# Side-chain swaps in an antibody Fv designed against ribosomal protein eL18

The target was eL18, a protein of the large ribosomal subunit of Methanosarcina acetivorans.

Target sequence: MGKKSLVKLTRKTNPRIVSLILTLKERANGDSAPIWKDIAKRLEAPSRNYAAVNISKINRHTAEDDVLLIPGKVLGAGLLDHPVTIAALTFSDSAFEKITEAGGKCLSLEEIMEANPKGSGIRIFR

Starting Fv: VH: EVQLVQSGAEVKKPGSSVKVSCKASGGTFSNSRISWVRQAPGQGLEWMGGILLVIGDTNYAQKFQGRVTITADESTSTAYMELSSLRSEDTAVYYCARRVKIGNKIEISWGQGTLVTVSS VL: NFMLTQPHSVSESPGKTVTISCTRSSGKFSKKNLYWYQQRPGSAPTTVIYRASNLHSGVPDRFSGSIDSSSNSASLTISGLKTEDEADYYCQSYDARVQTGVFGGGTKLTVL

Predicted complex (target, then binder):
């Protein structure tokens, strides 16, 4: 871990985010999976810069069985008319309900890393 | 050009299990969904279940819940469907189908089918 | 769960147009999860239409698909009918509530 990365990490106050960033970097090296390093870098940024993605954008740009990773929050505005699997830091209550009611699945970033350590076939969505 | 090649026909006794394989040739295995569909003699198509390979997530029709298990082996590009506690009404041709998104298009390929006969 | 209802059989002469319906018993069709398959006698199914109206690769453009939301039904239309089109046709959709696929009962198309 470089000096600038270490400084950014010590500014984080949420211990789950700190642990997640470290896990992502370990997984990226151990599995030769650069997707996790990219996500770790995004999470080292201030939380105000994290992704915030509405259901409507997901509905427009995805098909059933797509698997997305959103490095941030999923918001509940709009309609979802097909099942998608979405991993994110958080989901609003409305987003969680809409994804589940459409037959999709909500995962944590930790869960998707365990399910697919190499990250192949996962779309990063911002 | 992805082809799906299934294992050969099987004759089984009631109460036993069968495991049908579905090998994807052409090598693009991990970014797809594999579904299993059966067709009893003279009948229509019946969806049994499927697996989303990106995350290994499985879904099964209620009728088969508890009797069917769908798995995959990425190293051999092969999916499997195992049906347990076989009955004579399980006599059917079993198909695998592979759905993959390529750009904005969807390609859905079907295996050749595997006849499973359940008789005493 | 919902059901997909298709006519048991349809027939038409070569060169004419035939329409095969697929009616959903409850809930709305989504264009993103409606499919049509063709199965010739003794053969595995092949894919004709994905996402309600898109031609699968290699399918002639005389095949088309649509959804009528007012009647909650889908249609497969075959114009310029050829004897090689004689087959069974199945619609399929997914029931998001129970995360399962649902097939219609199939329609036997006879080309007279």
């Amino acid at each position: 871990m470089g000096k600038k990365s270490l400084v950014k990490l010590t500014r984080k106050t949420n211990p789950r985010i700190v642990s997640l960033i470290l896990t992502l970097k370990e997984r990226a090296n151990g599995d030769s999976a650069p997707i996790w390093k990219d996500i770790a870098k995004r999470l080292e940024a201030p939380s105000r810069n994290y992704a915030a993605v509405n259901i409507s954008k997901i509905n427009r740009h995805t098909a059933e069985d797509d698997v997305l990773l959103i490095p941030g929050k999923v918001l509940g505005a709009g309609l979802l008319d097909h099942p998608v699997t979405i991993a994110a830091l958080t989901f609003s209550d409305s987003a969680f309900e809409k994804i589940t009611e459409a037959g999709g699945k909500c995962l944590s970033l930790e869960e998707i890393m365990e399910a697919n350590p190499k990250g192949s076939g996962i779309r990063i969505f911002r | 050009e992805v082809q799906l090649v299934q294992s050969g026909a099987e004759v089984k006794k009631p109460g036993s299990s069968v495991k049908v394989s579905c090998k994807a040739s052409g090598g693009t295995f991990s970014n797809s969904r594999i579904s299993w569909v059966r067709q009893a003699p003279g009948q229509g198509l019946e969806w049994m279940g499927g697996i989303l390979l990106v995350i290994g997530d499985t879904n099964y029709a209620q009728k088969f819940q508890g009797r069917v298990t769908i798995t995959a082996d990425e190293s051999t590009s092969t999916a499997y469907m195992e049906l347990s506690s076989l009955r004579s009404e399980d006599t059917a041709v079993y198909y695998c189908a592979r759905r993959v998104k390529i750009g904005n298009k969807i390609e859905i390929s079907w295996g050749q089918g595997t006849l499973v006969t359940v008789s005493s | 769960n919902f059901m997909l209802t298709q006519p048991h059989s349809v027939s038409e002469s070569p060169g004419k147009t035939v329409t095969i319906s697929c009616t959903r018993s409850s809930g709305k069709f989504s264009k993103k999860n409606l499919y049509w398959y063709q199965q010739r006698p003794g053969s595995a199914p092949t894919t004709v239409i994905y996402r309600a109206s898109n031609l699968h690769s290699g399918v002639p453009d005389r095949f088309s698909g649509s959804i009528d939301s007012s009647s909650n039904s889908a249609s497969l239309t075959i114009s310029g009918l050829k004897t090689e089109d004689e087959a069974d046709y199945y619609c399929q959709s997914y029931d998001a509530r129970v995360q399962t696929g649902v097939f219609g009962g199939g329609t036997k198309l006879t080309v007279l």

The site consisted mostly of loops: an acidic stretch from Glu64 to Asp66, the segment from Asp81 to Pro83, and the glycines preceding Lys105. Val67, Thr85 and Ala115 offered a less polar surface.

Binder residues carry the prefix H: (heavy chain) or L: (light chain), and target residues carry none. Numbering is sequential along each chain. All structures and binding effects described here were predicted by computation, and none was measured. Each mutant was made from and compared with the incumbent, the best design so far, and its swaps were carried forward only where stated.

## The light-chain contacts and the acidic loop

Mutant 1, L:Arg51 to Leu with L:Ala96 to Thr, was predicted to leave binding essentially unchanged. Leucine gave up the arginine's contact with Ala63, while threonine rested against Ala102 as alanine had. H:Arg99 lost its salt bridge to Glu64, perhaps offset by a new hydrogen bond from L:Lys32 to the Thr62 backbone.

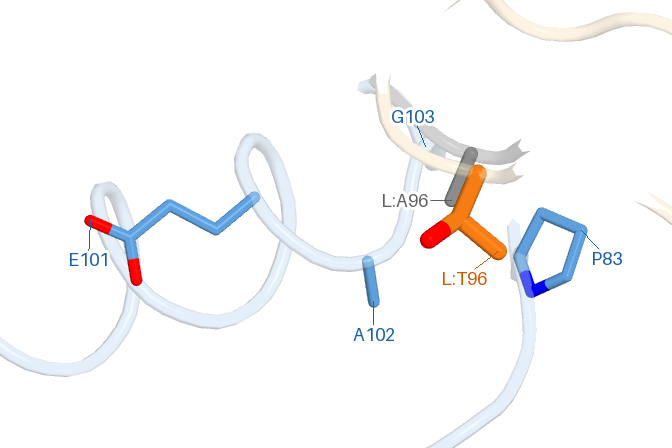
L:Ala96 to Thr near Ala102, with the old side chain gray, the new one orange and target residues blue. The close-ups each come from a single predicted structure, whose polar contacts are dashed; the text goes by what most predictions agree on, which may be fewer bonds.

In mutant 2, L:Lys32 to Glu and L:Ala96 to Lys were predicted to diminish binding. The salt bridge from L:Lys32 to Asp81 gave way to two neighboring negative charges, and contacts with Asn59 and His82 disappeared. L:Lys96 reached the Asp81 backbone and Pro83, but the Fv shifted on the target. Either swap could have been responsible.

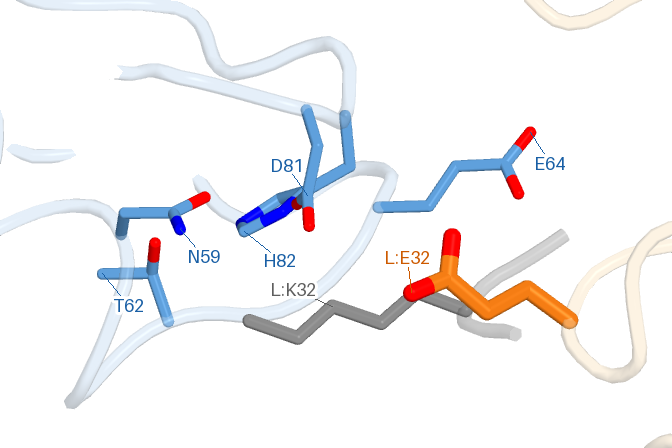
L:Lys32 to Glu, shown with Asn59, Asp81 and His82.

Mutant 3 combined H:Lys101 to Arg with L:Tyr94 to Phe and was predicted to boost binding, becoming the incumbent. Arginine kept the salt bridge to Asp66 and added packing against Ala63 and Asp66, despite remaining near the like-charged Arg123. Neither aromatic residue held a steady target contact, so the broad guanidinium group was the likelier, though unproven, contributor.

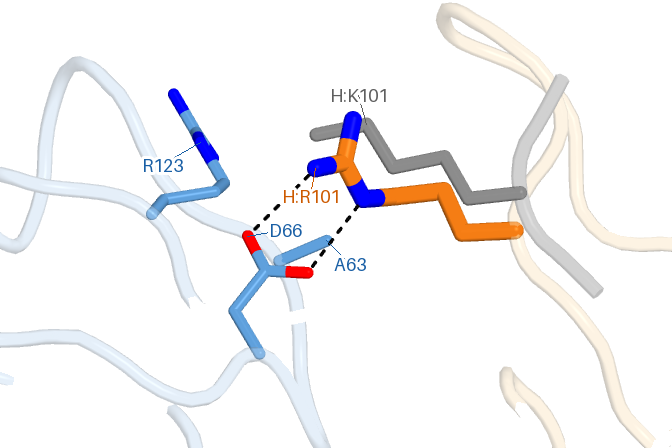
H:Lys101 to Arg, shown with Ala63, Asp66 and Arg123.

## Around Asp65, Val67 and Asp81

For mutant 4, H:Arg33 to Lys with H:Val54 to Pro, predicted binding stayed level. Lysine preserved the salt bridge to Asp65. Proline, compact and nonpolar like valine, still lay against Val67 and Gly121 and kept the backbone hydrogen bond to Asn116.

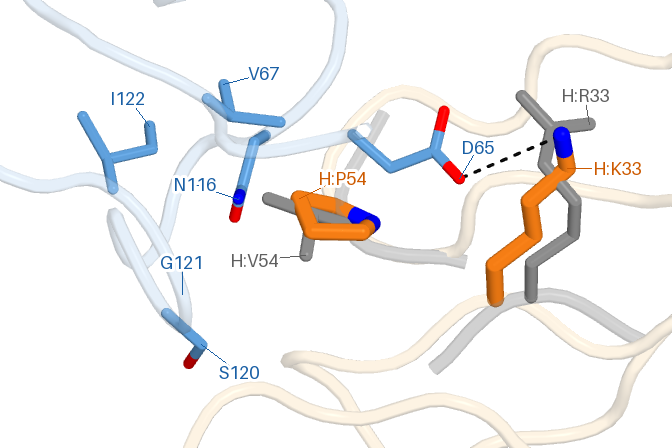
H:Arg33 to Lys and H:Val54 to Pro, with Asp65, Val67 and Gly121.

H:Ile55 to Met and L:Lys32 to His, in mutant 5, made little difference to computed binding. Methionine kept Val67 but exchanged Thr85 and Ala115 for Ile112. Histidine replaced the Asp81 salt bridge with a hydrogen bond while still touching Asp81 and His82, suggesting that a full positive charge was dispensable there.

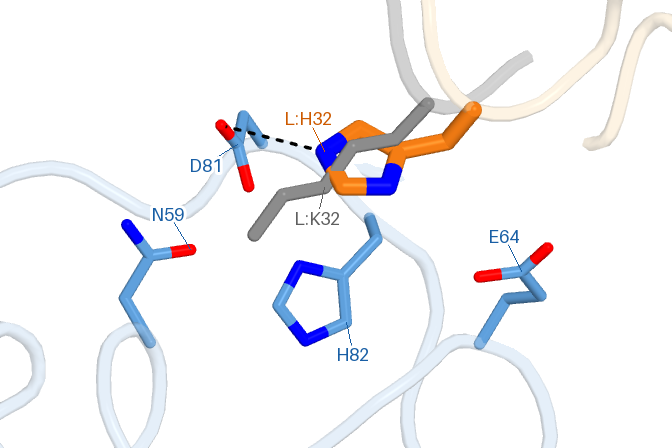
L:Lys32 to His beside Asp81 and His82.

Mutant 6 carried H:Arg99 to Lys and L:Val98 to Leu, and was predicted to bind about as well as the incumbent. Lysine retained the salt bridges to Glu64 and Asp65 without arginine's packing against Glu64, so charge seemed to matter more than shape. The light-chain position had no lasting target contact before or after.

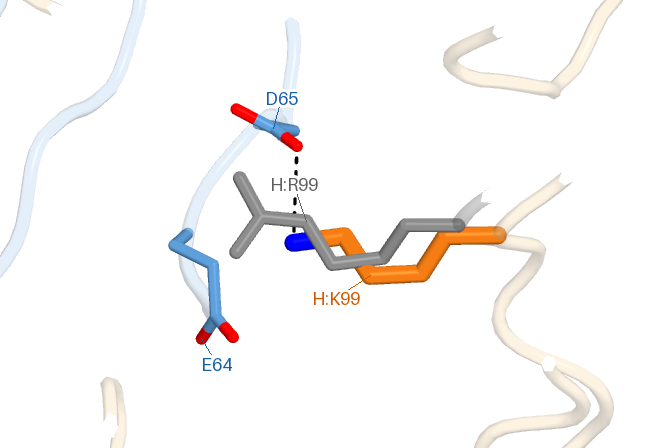
H:Arg99 to Lys beside Glu64 and Asp65.

Mutant 7, H:Val54 to Tyr with L:Lys32 to Gln, was predicted to diminish binding sharply. Tyrosine kept valine's contacts, but neighboring H:Ile55 came away from Thr85, possibly to accommodate the ring. Glutamine held on to His82 and lost Asp81, salt bridge included. The costs of the two swaps could not be separated.

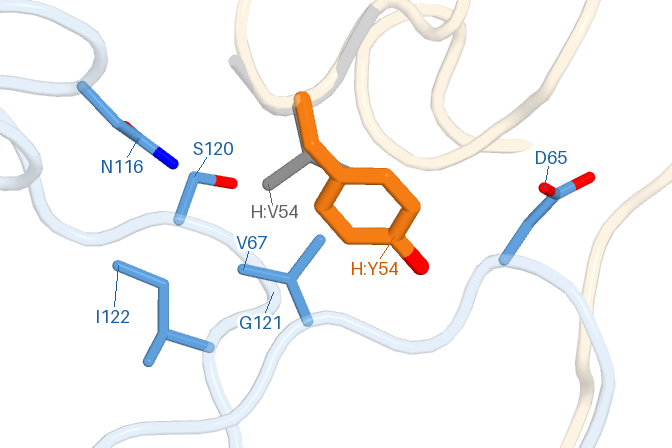
H:Val54 to Tyr, shown with Val67, Asn116 and Gly121.

Pairing H:Arg33 to Lys with L:Ala96 to Thr in mutant 8 had no appreciable predicted effect. The salt bridge to Asp65 and the contact with Ala102 both survived, as they had when these modest swaps appeared with other partners.

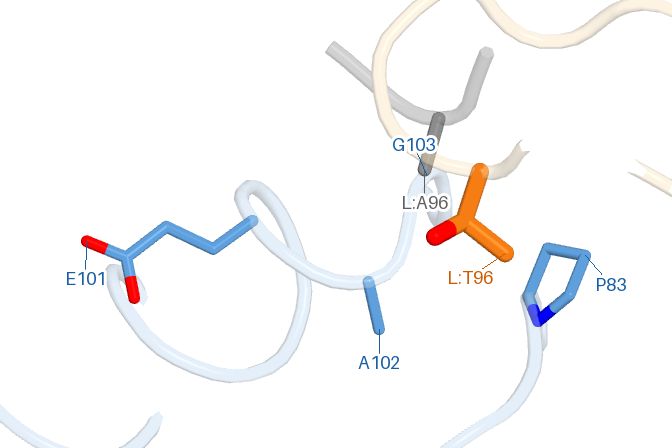
L:Ala96 to Thr, shown with Pro83 and Ala102.

## The light-chain loops and their heavy-chain neighbors

In mutant 9, L:Lys32 to Tyr and L:Gln99 to Arg were predicted to boost binding, and both were carried forward. Tyrosine surrendered the Asp81 salt bridge but spread across Glu64, Asp81 and His82. Arginine kept the hydrogen bond to the Gly103 backbone and also packed against that residue. Broader packing may have outweighed the lost ion pair and arginine's proximity to the positive Lys105.

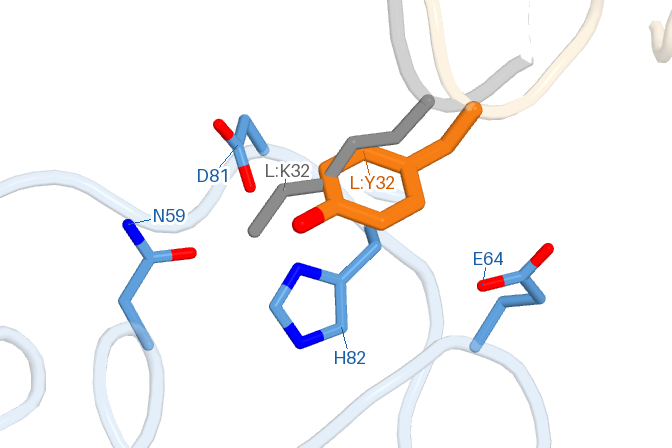
L:Lys32 to Tyr, shown with Glu64, Asp81 and His82.

Mutant 10, H:Leu53 to Val with L:Tyr32 to Glu, was predicted to diminish binding. Glutamate retained only His82, abandoning the ring's contacts with the acidic Glu64 and Asp81, and L:Arg51 lost a salt bridge to Glu64. The heavy-chain position never steadily engaged the target, although its swap could have affected the loop's shape.

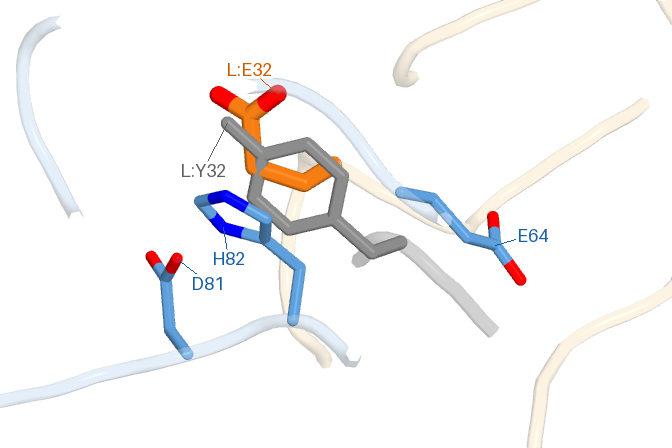
L:Tyr32 to Glu beside Glu64, Asp81 and His82.

With H:Arg99 to Lys and L:Gly101 to Trp, mutant 11 was predicted to boost binding slightly and became the incumbent. Lysine formed salt bridges with Glu64 and Asp65, where arginine had by then engaged only Asp65. Tryptophan made no stable target contact, yet L:Tyr32 gained a hydrogen bond to the Thr62 backbone and L:Phe94 reached Gly103. Because mutant 6 had carried the same lysine without benefit, the tryptophan or the changed background may have contributed.

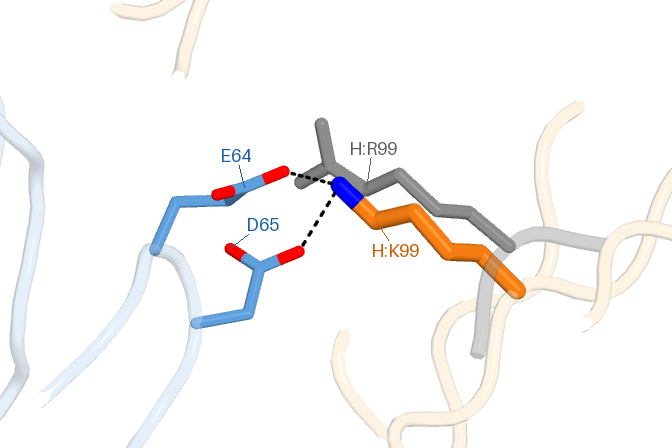
H:Arg99 to Lys, shown with Glu64 and Asp65.

Mutant 12 joined H:Val54 to Tyr with L:Arg99 to Trp, and predicted binding diminished. Tryptophan kept the Gly103 interactions but no longer lay against Lys105, and the newly gained contacts of L:Tyr32 and L:Phe94 vanished. H:Tyr54 again preserved valine's contacts, so these did not explain its presence in a second weaker prediction.

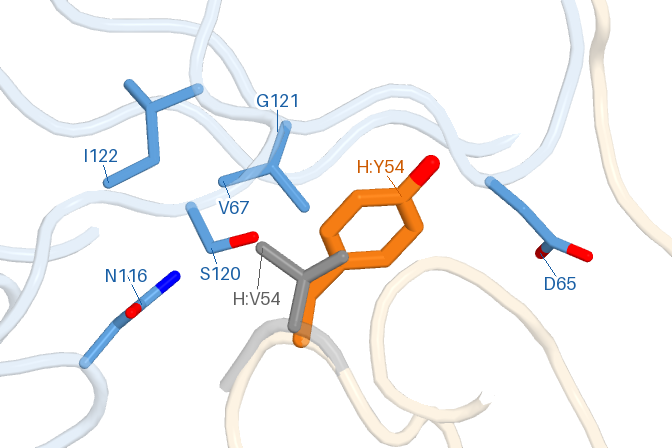
H:Val54 to Tyr beside Val67, Ser120 and Gly121.

## The surface from Ala102 to Lys105 and the adjoining loops

In mutant 13, H:Asp57 to Trp and L:Tyr32 to Thr left modelled binding about the same. Tryptophan lost the Lys105 salt bridge but covered Gly104 and Lys105. Threonine shed most of the ring's packing, keeping His82 and hydrogen bonding to the Asp81 backbone. Gains and losses may have cancelled.

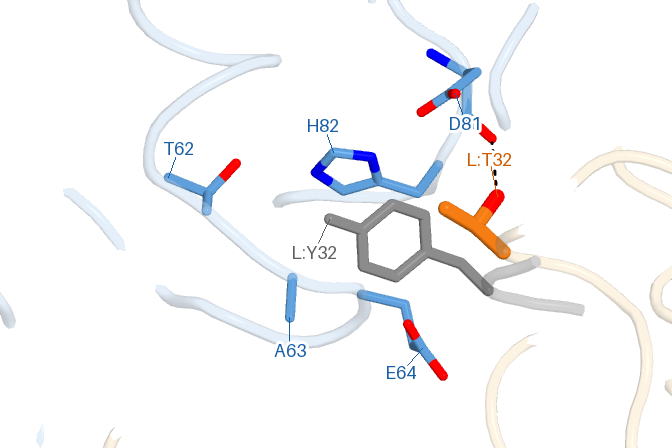
L:Tyr32 to Thr, shown with Thr62, Asp81 and His82.

Mutant 14, L:Phe94 to Trp with L:Ala96 to Asn, was predicted to diminish binding. The larger indole only grazed Pro83 and Gly103, against which phenylalanine had settled, and L:Tyr32 lost its bond to Thr62. Asparagine added packing and a hydrogen bond to the Glu101 backbone, so extra contacts at one position did not ensure an overall gain.

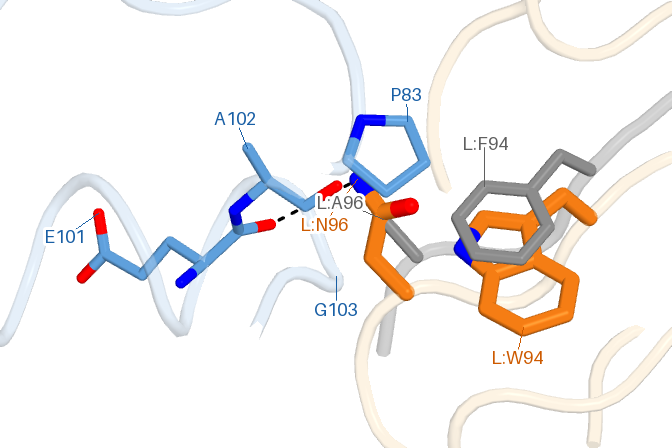
L:Phe94 to Trp and L:Ala96 to Asn, with Pro83, Glu101 and Gly103.

H:Arg33 to Asn and L:Ser30 to His gave mutant 15 no clear change in predicted binding. Asparagine met Asp65 with a hydrogen bond in place of a salt bridge, suggesting that a neutral polar partner could suffice. Histidine leaned on Asp81, whose backbone serine had hydrogen bonded.

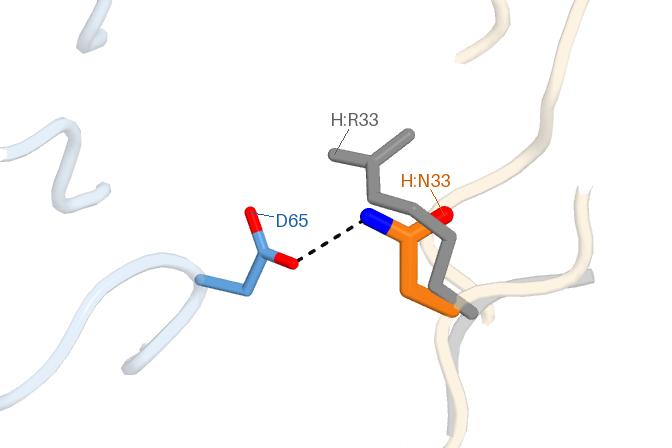
H:Arg33 to Asn beside Asp65.

Mutant 16 introduced H:Asp57 to Glu and L:Arg99 to Tyr, which were predicted to diminish binding greatly. Glutamate kept the salt bridge to Lys105, though not the packing. Tyrosine left Gly103 and Lys105 for Asp65 and Pro83, while L:Tyr32 lost Thr62 and Ala63. This light-chain rearrangement seemed the likelier cause, although neither swap was tested alone.

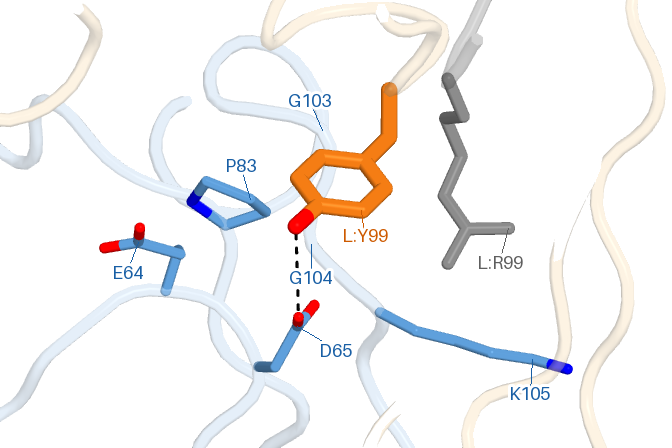
L:Arg99 to Tyr, shown with Asp65, Pro83, Gly103 and Lys105.

## The His82 and Val67 patches

For mutant 17, H:Ile106 to Leu with L:Tyr32 to Glu, predicted binding was roughly unchanged. The heavy-chain position lacked a steady contact with either side chain. Glutamate kept only the His82 packing and sat near the like-charged Asp81. The contacts did not explain this tolerance, which cautioned against blaming glutamate alone for mutants 2 and 10.

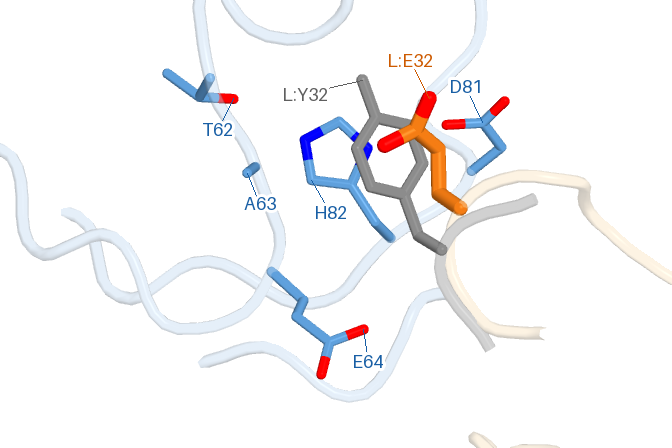
L:Tyr32 to Glu, shown with Thr62, Glu64, Asp81 and His82.

Mutant 18, H:Ser30 to Ala with H:Leu52 to Phe, was predicted neither to boost nor to diminish binding appreciably. Alanine removed only a glancing contact with Ser120. Phenylalanine kept Asp65 and added Val67, but H:Val54 lost Gly121 and H:Ile55 lost Ala115, so packing appeared merely to be redistributed.

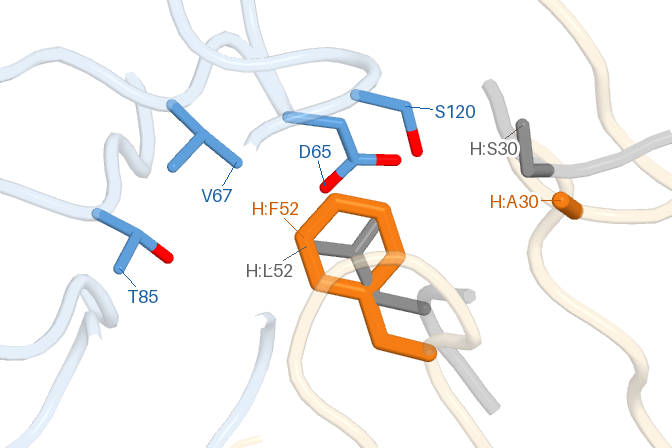
H:Ser30 to Ala and H:Leu52 to Phe, with Asp65, Val67 and Ser120.

## The whole interface

The best design was mutant 11, predicted to bind far better than the starting Fv. It carried H:Arg99 to Lys, H:Lys101 to Arg, L:Lys32 to Tyr, L:Tyr94 to Phe, L:Gln99 to Arg and L:Gly101 to Trp.

Final Fv: VH: EVQLVQSGAEVKKPGSSVKVSCKASGGTFSNSRISWVRQAPGQGLEWMGGILLVIGDTNYAQKFQGRVTITADESTSTAYMELSSLRSEDTAVYYCARKVRIGNKIEISWGQGTLVTVSS VL: NFMLTQPHSVSESPGKTVTISCTRSSGKFSKYNLYWYQQRPGSAPTTVIYRASNLHSGVPDRFSGSIDSSSNSASLTISGLKTEDEADYYCQSFDARVRTWVFGGGTKLTVL

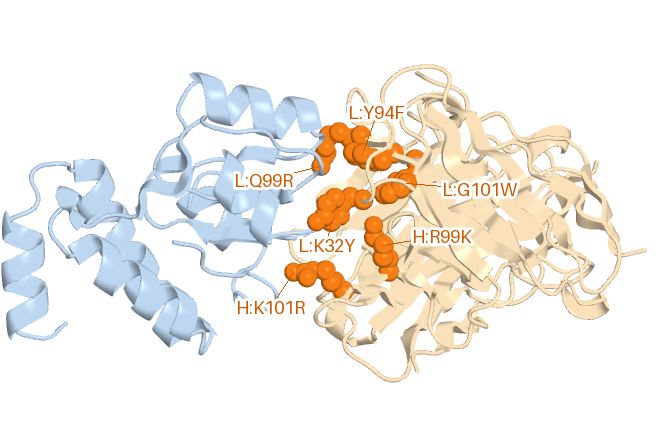
The final complex, with the target pale blue, the binder pale orange and side chains that differ from the start as orange spheres.

The predictions favored positive side chains facing the acidic loop: H:Lys99 at Glu64 and Asp65, H:Arg101 at Asp66, L:Arg51 at Glu64, and H:Arg33 at Asp65, where lysine or asparagine also served. Nonpolar H:Val54 and H:Ile55 covered Val67, and H:Asp57 paired with Lys105, although its charge appeared replaceable. In the light chain, the favored combination placed L:Tyr32 across Glu64, Asp81 and His82, L:Phe94 against Pro83, a small residue like L:Ala96 against Ala102, and L:Arg99 on the Gly103 backbone.

Since swaps came in pairs, what to avoid remained an inference. The predictions argued against tyrosine in place of H:Val54, aromatic replacements for L:Arg99, tryptophan for L:Phe94, and lysine or asparagine for L:Ala96. Glutamate in place of L:Tyr32 was tolerated once, but an acid at that position never accompanied a predicted gain.